Side-chain swaps in a minibinder against a Brevundimonas baseplate assembly protein

A surface that mixes small nonpolar side chains with charged ones poses a double problem. A binder has to cover the nonpolar parts closely while leaving each charge either a partner or access to water. This site on a baseplate assembly protein from Brevundimonas presented that problem to a 93-residue minibinder.

Target sequence: MTGALDLSKLPPPAAVETLSFDAIVGALKADLIVRLPPMEAVLSYSSEPTVKLGEAFSYRELLLRDRINQGYKAATLAFSVGPDLDIAAANLAVQRLDAEEDEDFRSRAVMAPDGWSTAGPRRAYEFHARSASPLVAGVSVSSPSPGVVRVVILSDAPDGVADADLLATVLAALNDDEVRPFDQVEVVSAGVSTFNVRARLKIPSGPDAGPVEEAAQKAVRAYAAKRRKLNTGVVHNAITAALMQPGVEDVEVLEPMADIPAIPDTAPVLALVELEIEQL

Starting binder sequence: HSFIEDMTDEELEEILESVVEEIMEKGLDPEEALIQLAAALGLSDSESARRLLRVFSEMLEEARREGNKEKAHIIAELIILLEDIMDEYEELN

Structure prediction before any mutation:
């Protein structure tokens, strides 16, 4: 039993078909020609009533095959969304937490077998800590001394800091009889390396700068959200790279001027993004 | 075995410049080119990935000073992709 599977890297299942209307129409025409060979001459005319009828049936077949694909995806943990994801996770005895987004829920559901296993107690603690509250954004488990388990919590709060209520909630979940009750459990908030992004975007004259600035704002915030993980740093030139969206001629990053180091049990947390537009 | 340990920064920069030029000239997929480069260099840990990041960062700054916008955008994409690879090495330990 493995808990390290990353579902985002799985290829689509072979049973999910790539659909092509033209391929379906072609197959229908080929079958008609086999069954009634004189039709070959007729089927080359797109205005022919028989071709129009075949296209109508081919479109309905496309819809049916798409419905089959949707049904298959809805049944899998890797590809389901919303209520279908709820059902797929229920097969693992995992329920969606209040306001839990699909990707956080999917990640936690993948860990459920580790919560049942004796093979990896660290993964079991992580599963139960994440299951205690949707506010748990990250978990690090270590053993600072024999018989002691330290659980570090990165909060989903804007500043990344787990408050006393969250820490107490996680501690209560980890002290349940169904988790490993013989260990002494410590639950603490993660360290936070707070940083800002201040940059000047050089954008060519002519196009409206508004959509380009909006794309750069979104991209740097998405990049920072990706880097918001325990034991992770930020390379400052990666911020430059994230801001170099289509339509951006050049980027001058004013802050941060140096890398944000990876620190144990600490996550980088973006506080402020200020982009200044310079039209060339 | 990692060949990157046996290389000087100058040798490494020449290889990285050649890869960037091939991407530009032949329209290669930057992600596939980077994966092949990592395999050829025997890239296997986050420290080696940081070394590549540093050299790409210097190349990005130079491309920007030269006004070579196409080169700068390609190097920018490679930096982000390499950071993802570095994260994968840290997760695998």
């Amino acid at each position: 039993m493995t808990g390290a599977l990353d579902l985002s890297k799985l290829p689509p299942p072979a049973a999910v078909e790539t659909l092509s209307f033209d391929a379906i129409v072609g197959a229908l025409k080929a079958d008609l020609i086999v069954r009634l060979p004189p039709m070959e001459a007729v089927l080359s005319y797109s205005s022919e009533p028989t071709v129009k009828l075949g296209e109508a049936f081919s479109y309905r077949e496309l819809l049916l095959r798409d419905r089959i694909n949707q049904g298959y995806k809805a049944a899998t943990l890797a590809f389901s969304v919303g209520p279908d994801l709820d059902i797929a996770a229920a097969n693992l005895a995992v329920q969606r937490l209040d306001a839990e987004e699909d990707e956080d829920f999917r990640s936690r559901a993948v860990m459920a077998p580790d919560g049942w296993s004796t093979a990896g107690p660290r993964r079991a603690y992580e599963f139960h800590a994440r299951s205690a509250s949707p506010l748990v954004a990250g978990v690090s488990v270590s053993s600072p001394s024999p018989g002691v388990v330290r659980v570090v919590i990165l909060s989903d709060a804007p500043d990344g800091v787990a408050d006393a209520d969250l820490l107490a909630t996680v501690l209560a979940a980890l002290n349940d009889d169904e988790v490993r009750p013989f260990d002494q459990v410590e639950v603490v908030s993660a360290g936070v390396s707070t940083f800002n992004v201040r940059a000047r975007l050089k954008i060519p004259s002519g196009p409206d700068a508004g959509p380009v600035e909006e794309a750069a704002q979104k991209a740097v915030r998405a990049y920072a959200a990706k880097r918001r993980k325990l034991n992770t740093g930020v390379v400052h030139n990666a911020i430059t790279a994230a801001l170099m969206q289509p339509g951006v001629e050049d980027v001058e990053v004013l802050e941060p001027m140096a890398d944000i180091p990876a620190i144990p049990d600490t996550a980088p947390v973006l506080a402020l993004v200020e982009l200044e537009i310079e039209q060339l | 075995h990692s060949f990157i340990e046996d290389m000087t920064d100058e040798e490494l920069e020449e290889i990285l410049e050649s890869v960037v030029e091939e991407i530009m000239e032949k329209g290669l997929d930057p992600e596939e080119a980077l994966i092949q480069l990592a395999a050829a260099l025997g890239l296997s840990d986050s420290e080696s990935a940081r070394r590549l990041l540093r050299v790409f960062s210097e190349m990005l700054e130079e491309a920007r000073r030269e006004g070579n916008k196409e080169k700068a955008h390609i190097i920018a994409e490679l930096i982000i992709l390499l950071e993802d690879i570095m994260d994968e090495y840290e997760e695998l330990n």

All structures and effects on binding here were computed from predicted interfaces, and none was measured.

The starting binder met the target with its third and fourth helices. Each mutant carried one swap and was compared with the working design, the best binder up to that point.

The D84E swap left predicted binding about where it was. On helix 4, the binder's D84 had formed a salt bridge with target K226, whereas the longer glutamate only grazed that lysine. Losing the bridge cost little, suggesting that it was not a major support. D84 stayed.

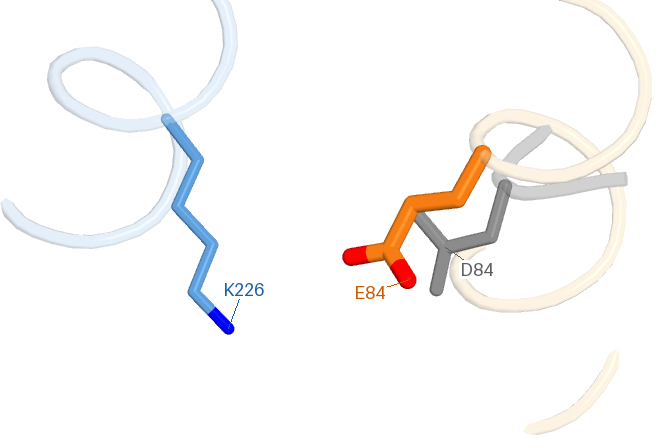
D84E is shown beside target K226, with the old side chain gray, the new one orange and target residues blue. The close-ups each come from a single predicted structure, whose polar contacts are dashed; the description keeps to bonds found in a majority of the models.

As a result of I79W, much predicted affinity was lost. The isoleucine on helix 4 had rested against target A238, and with tryptophan the binder could not be placed reliably. A contact with alanine brings two helices close together, so there was probably no room for an indole ring. The swap was dropped.

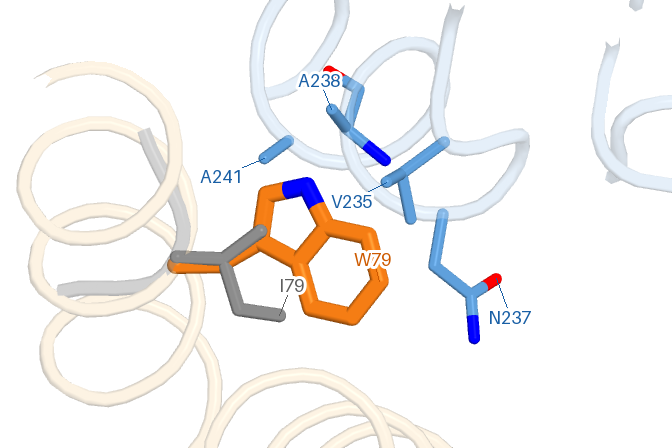
I79W is laid onto the earlier design's pose, with target V235, N237, A238 and A241.

The E90K swap seemed to do nothing for modelled binding. The glutamate on helix 4 had only brushed target N231, and the lysine brushed target N231 and A262. Such marginal contact may explain why even a charge reversal was tolerated. The working design kept E90.

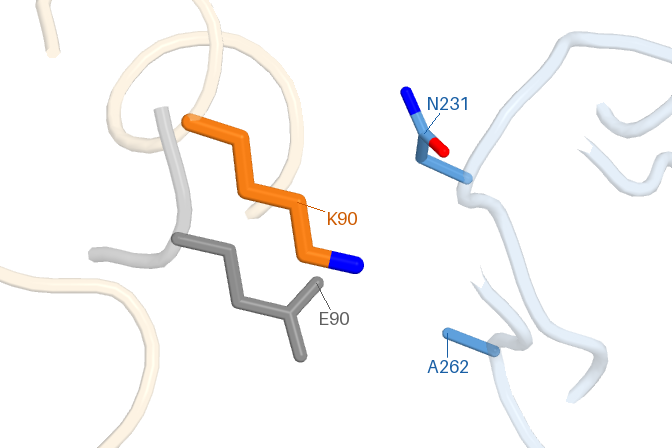
E90K is shown with target N231 and A262.

Relative to the working design, I80E made a far poorer predicted binder. The isoleucine on helix 4 had covered target A241 and A242, and the mutant had no dependable bound arrangement. Burying a carboxylate against methyl groups strips away its water and offers nothing in return, which was the likely trouble. I80 remained.

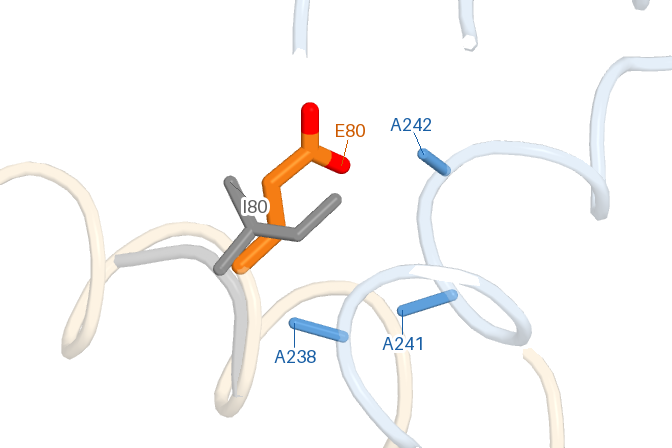
I80E is laid onto the earlier design's pose, with target A238, A241 and A242.

With L60F, predicted binding came out stronger. The leucine on helix 3 had scarcely reached target N237, T240 and M244, while phenylalanine settled against target T240 and A241. The larger ring apparently filled space that leucine had left open. This mutant became the working design.

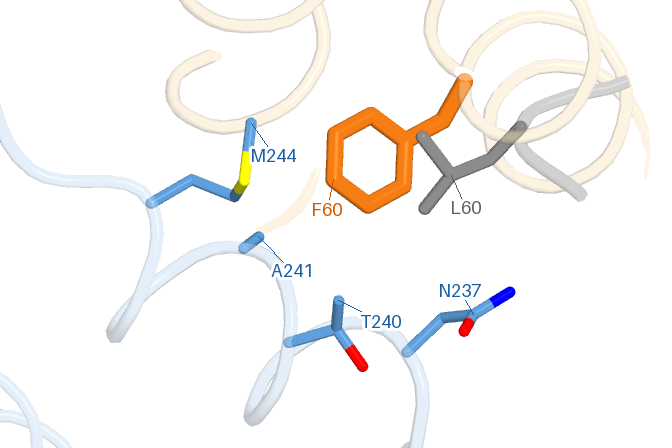
L60F is shown with target N237, T240, A241 and M244.

When H1S was tried, computed binding held. The binder's first residue lay in a loop, and neither histidine nor serine made lasting contact with the target, so there was presumably little to gain or lose. The swap was not kept.

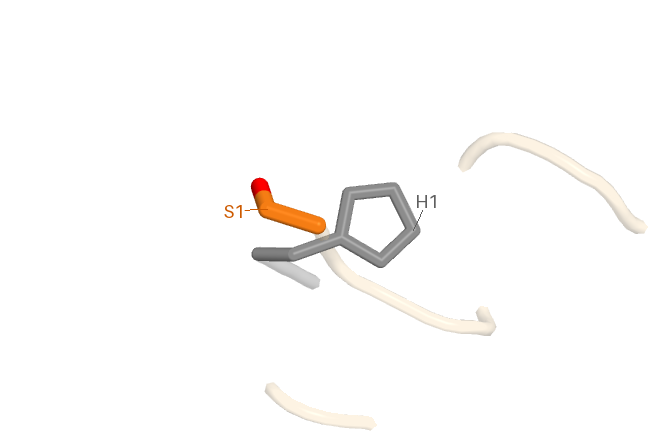
H1S is shown with no target residue close enough to be drawn.

Following A76W, predicted affinity fell sharply. The binder's A76, on helix 4, had sat against target A241, and the tryptophan mutant yielded no trustworthy complex. Where alanine met alanine, the largest side chain would probably have wedged the surfaces apart. A76 stayed.

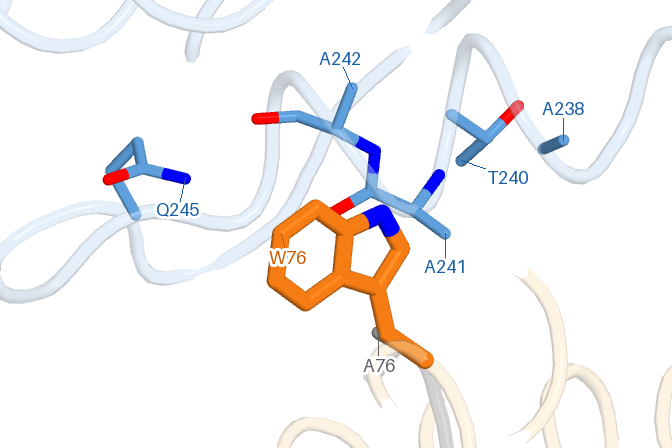
A76W is laid onto the earlier design's pose, with target A238, T240, A241, A242 and Q245.

The A76I swap seemed to hurt predicted binding, though less than tryptophan had. Isoleucine still touched target A241, but binder K69 lost its packing against target E249, as did binder H73 against target M244. Even moderate bulk appeared to prop up this stretch of helix 4, showing how a swap can keep its own contact while disturbing its neighbours. Alanine was retained again.

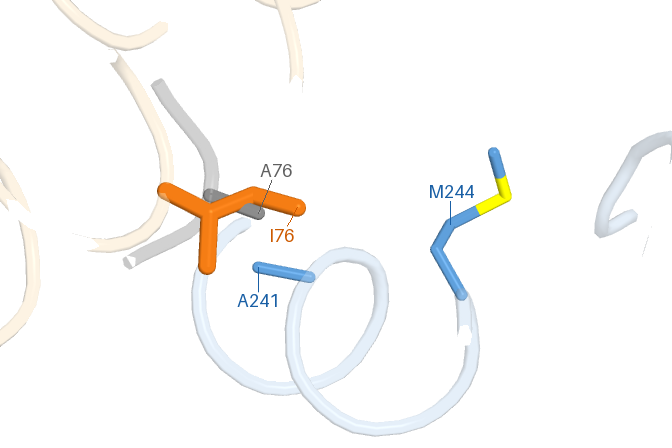
A76I is shown with target A241 and M244.

Compared with the working design, F60E was predicted to bind far more poorly. It removed the ring that lay against target T240 and A241, and no reliable placement emerged. The order at this position, phenylalanine over leucine with glutamate faring badly, suggested a need for a sizeable nonpolar side chain. F60 remained.

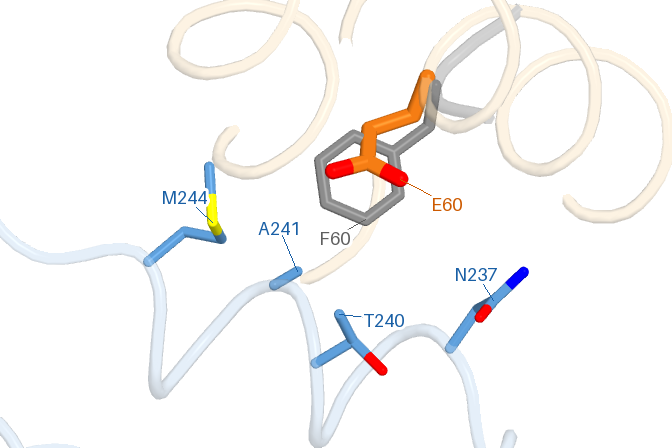
F60E is laid onto the earlier design's pose, with target N237, T240, A241 and M244.

With D87L, modelled binding came out stronger than for the working design. The aspartate on helix 4 had formed a salt bridge with target R227, whereas leucine leaned on target K226. Lysine has a long hydrocarbon stem, so it can make a good partner for a nonpolar side chain.

The binder also shifted. Its H73 gained a hydrogen bond to the backbone of target V248, its I79 reached target A241, and its E91 paired with target K229. In exchange, binder E61 lost its hydrogen bond to target N237, and binder E83 lost its packing against target R227 and its hydrogen bond to the backbone of target V235. The benefit may have come from this whole rearrangement. L87 joined F60 in the working design.

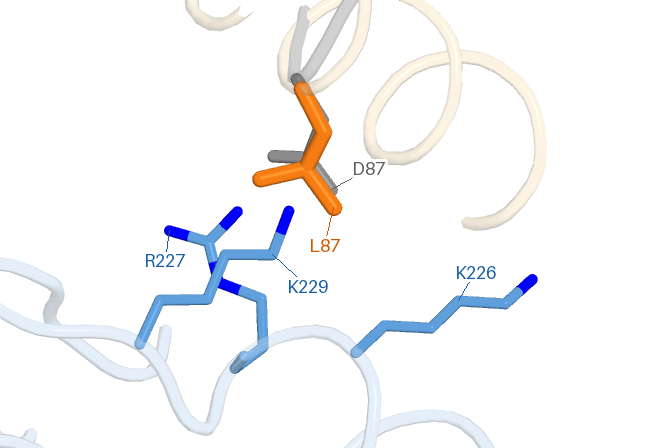
D87L is shown with target K226, R227 and K229, the old binder laid onto the new pose.

For R64V, the prediction was that binding worsened greatly. The arginine on helix 3 had made a salt bridge with target D250 and a hydrogen bond to the backbone of target V251. Short, uncharged valine could supply neither, and the binder's position became uncertain. R64 looked like an anchor and was kept.

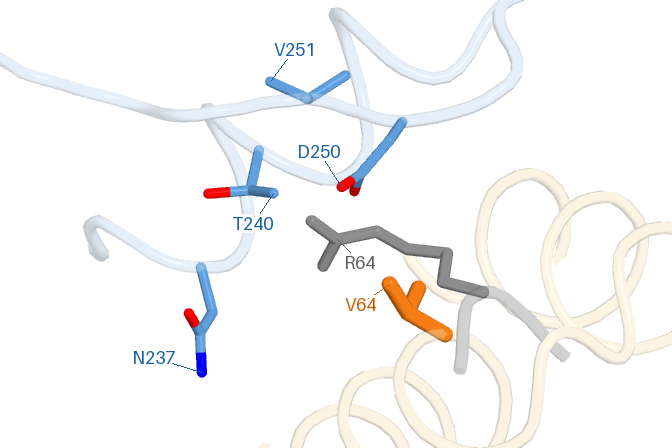
R64V is shown with target N237, T240, D250 and V251.

As a result of I80F, a great deal of computed affinity was lost. Isoleucine had by now been nestled against target A238, A241 and A242. Phenylalanine touched target Y223, A238 and A242 but left A241, and the binder moved. Since glutamate had also fared badly here, the position seemed to need the shape of isoleucine as well as its nonpolar character. The swap was discarded.

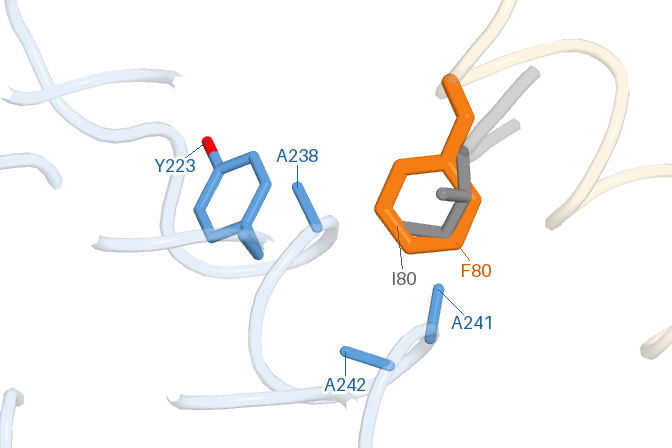
I80F is shown with target Y223, A238, A241 and A242.

The H73G swap appeared to hurt badly in the prediction. The histidine on helix 4 had lain against target M244 and hydrogen-bonded to the backbone of target V248, and without it no convincing complex formed. Glycine removes the side chain and also tends to destabilize helices, and either effect could have contributed. H73 stayed.

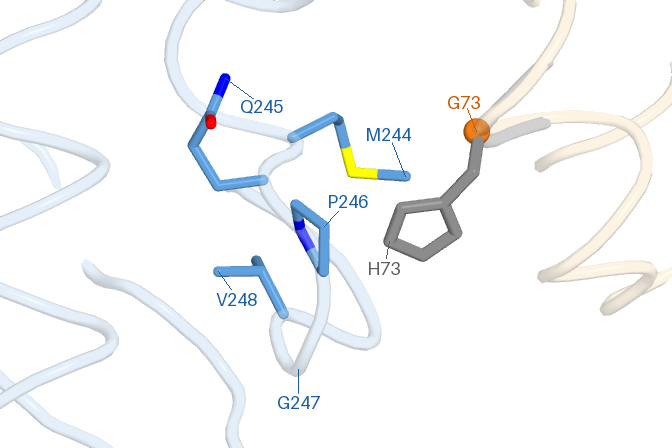
H73G is laid onto the earlier design's pose, with target M244, Q245, P246, G247 and V248.

Relative to the working design, E83D made a better predicted binder. The glutamate on helix 4 had touched target Y223 and A238 and formed a salt bridge with target R227. Aspartate gave up A238, kept the other contacts and added a hydrogen bond to Y223. As the binder resettled, its L53 met target V235, its L87 met target R227, and its E90 formed a salt bridge with that same arginine. The shorter acid may have allowed a closer fit while preserving the charge. D83 was carried forward.

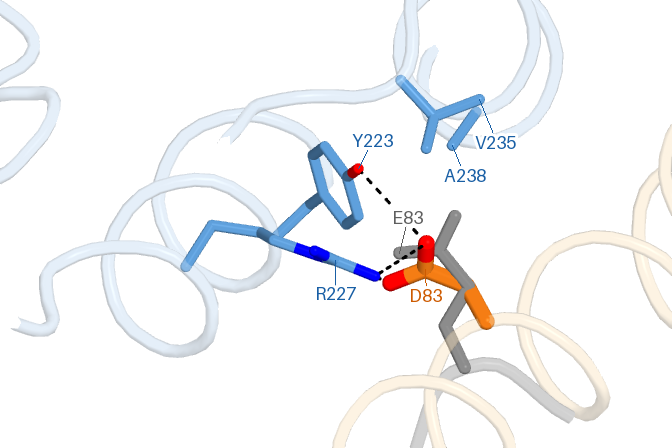
E83D is shown with target Y223, R227, V235 and A238.

With E77R, predicted binding came out about equal to that of the working design. Neither side chain at this helix 4 position engaged the target consistently, which probably explained the indifference. Binder L87 lost its contact with target R227 at no evident cost. The swap was not adopted.

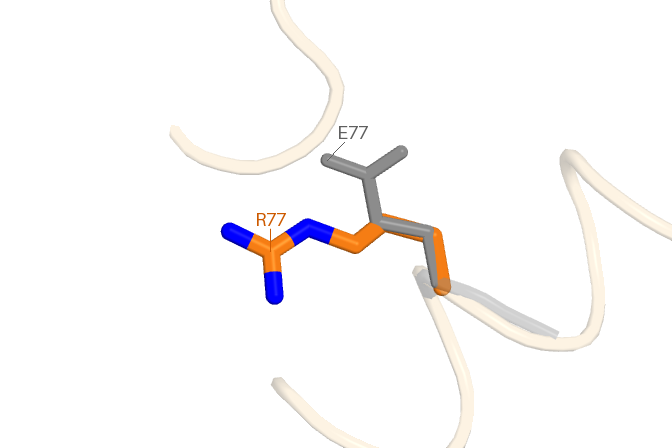
E77R is shown with no target residue close enough to be drawn.

The best design overall carried L60F, D87L and E83D. It was predicted to bind far better than the starting binder, and its interface was modelled with confidence.

Final binder sequence: HSFIEDMTDEELEEILESVVEEIMEKGLDPEEALIQLAAALGLSDSESARRLLRVFSEMFEEARREGNKEKAHIIAELIILLDDIMLEYEELN

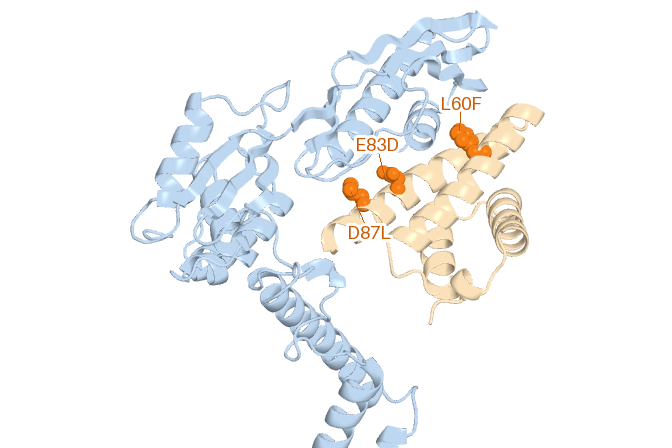
The whole final complex is shown with the target pale blue, the binder pale orange and the side chains that differ from the start as orange spheres.

Taken together, the predictions favored a closely fitted nonpolar centre over target A238, T240, A241 and A242. On the binder, that meant phenylalanine at 60, a small alanine at 76, and isoleucines at 79 and 80. Beside this centre, they favored binder R64 for target D250 and the V251 backbone, and binder H73 for target M244 and the nearby backbone. Toward target Y223, K226 and R227, they preferred a short acid at binder position 83 and a leucine at 87 lying along the stems of the basic side chains.

The predictions argued against extra bulk at binder positions 76, 79 and 80, against a negative charge at 60 or 80, and against cutting back the side chains at 64 or 73. The swaps tried at 1, 77, 84 and 90 made little difference, although position 90 was tested before its salt bridge with target R227 appeared, so that tolerance might not extend to the final design.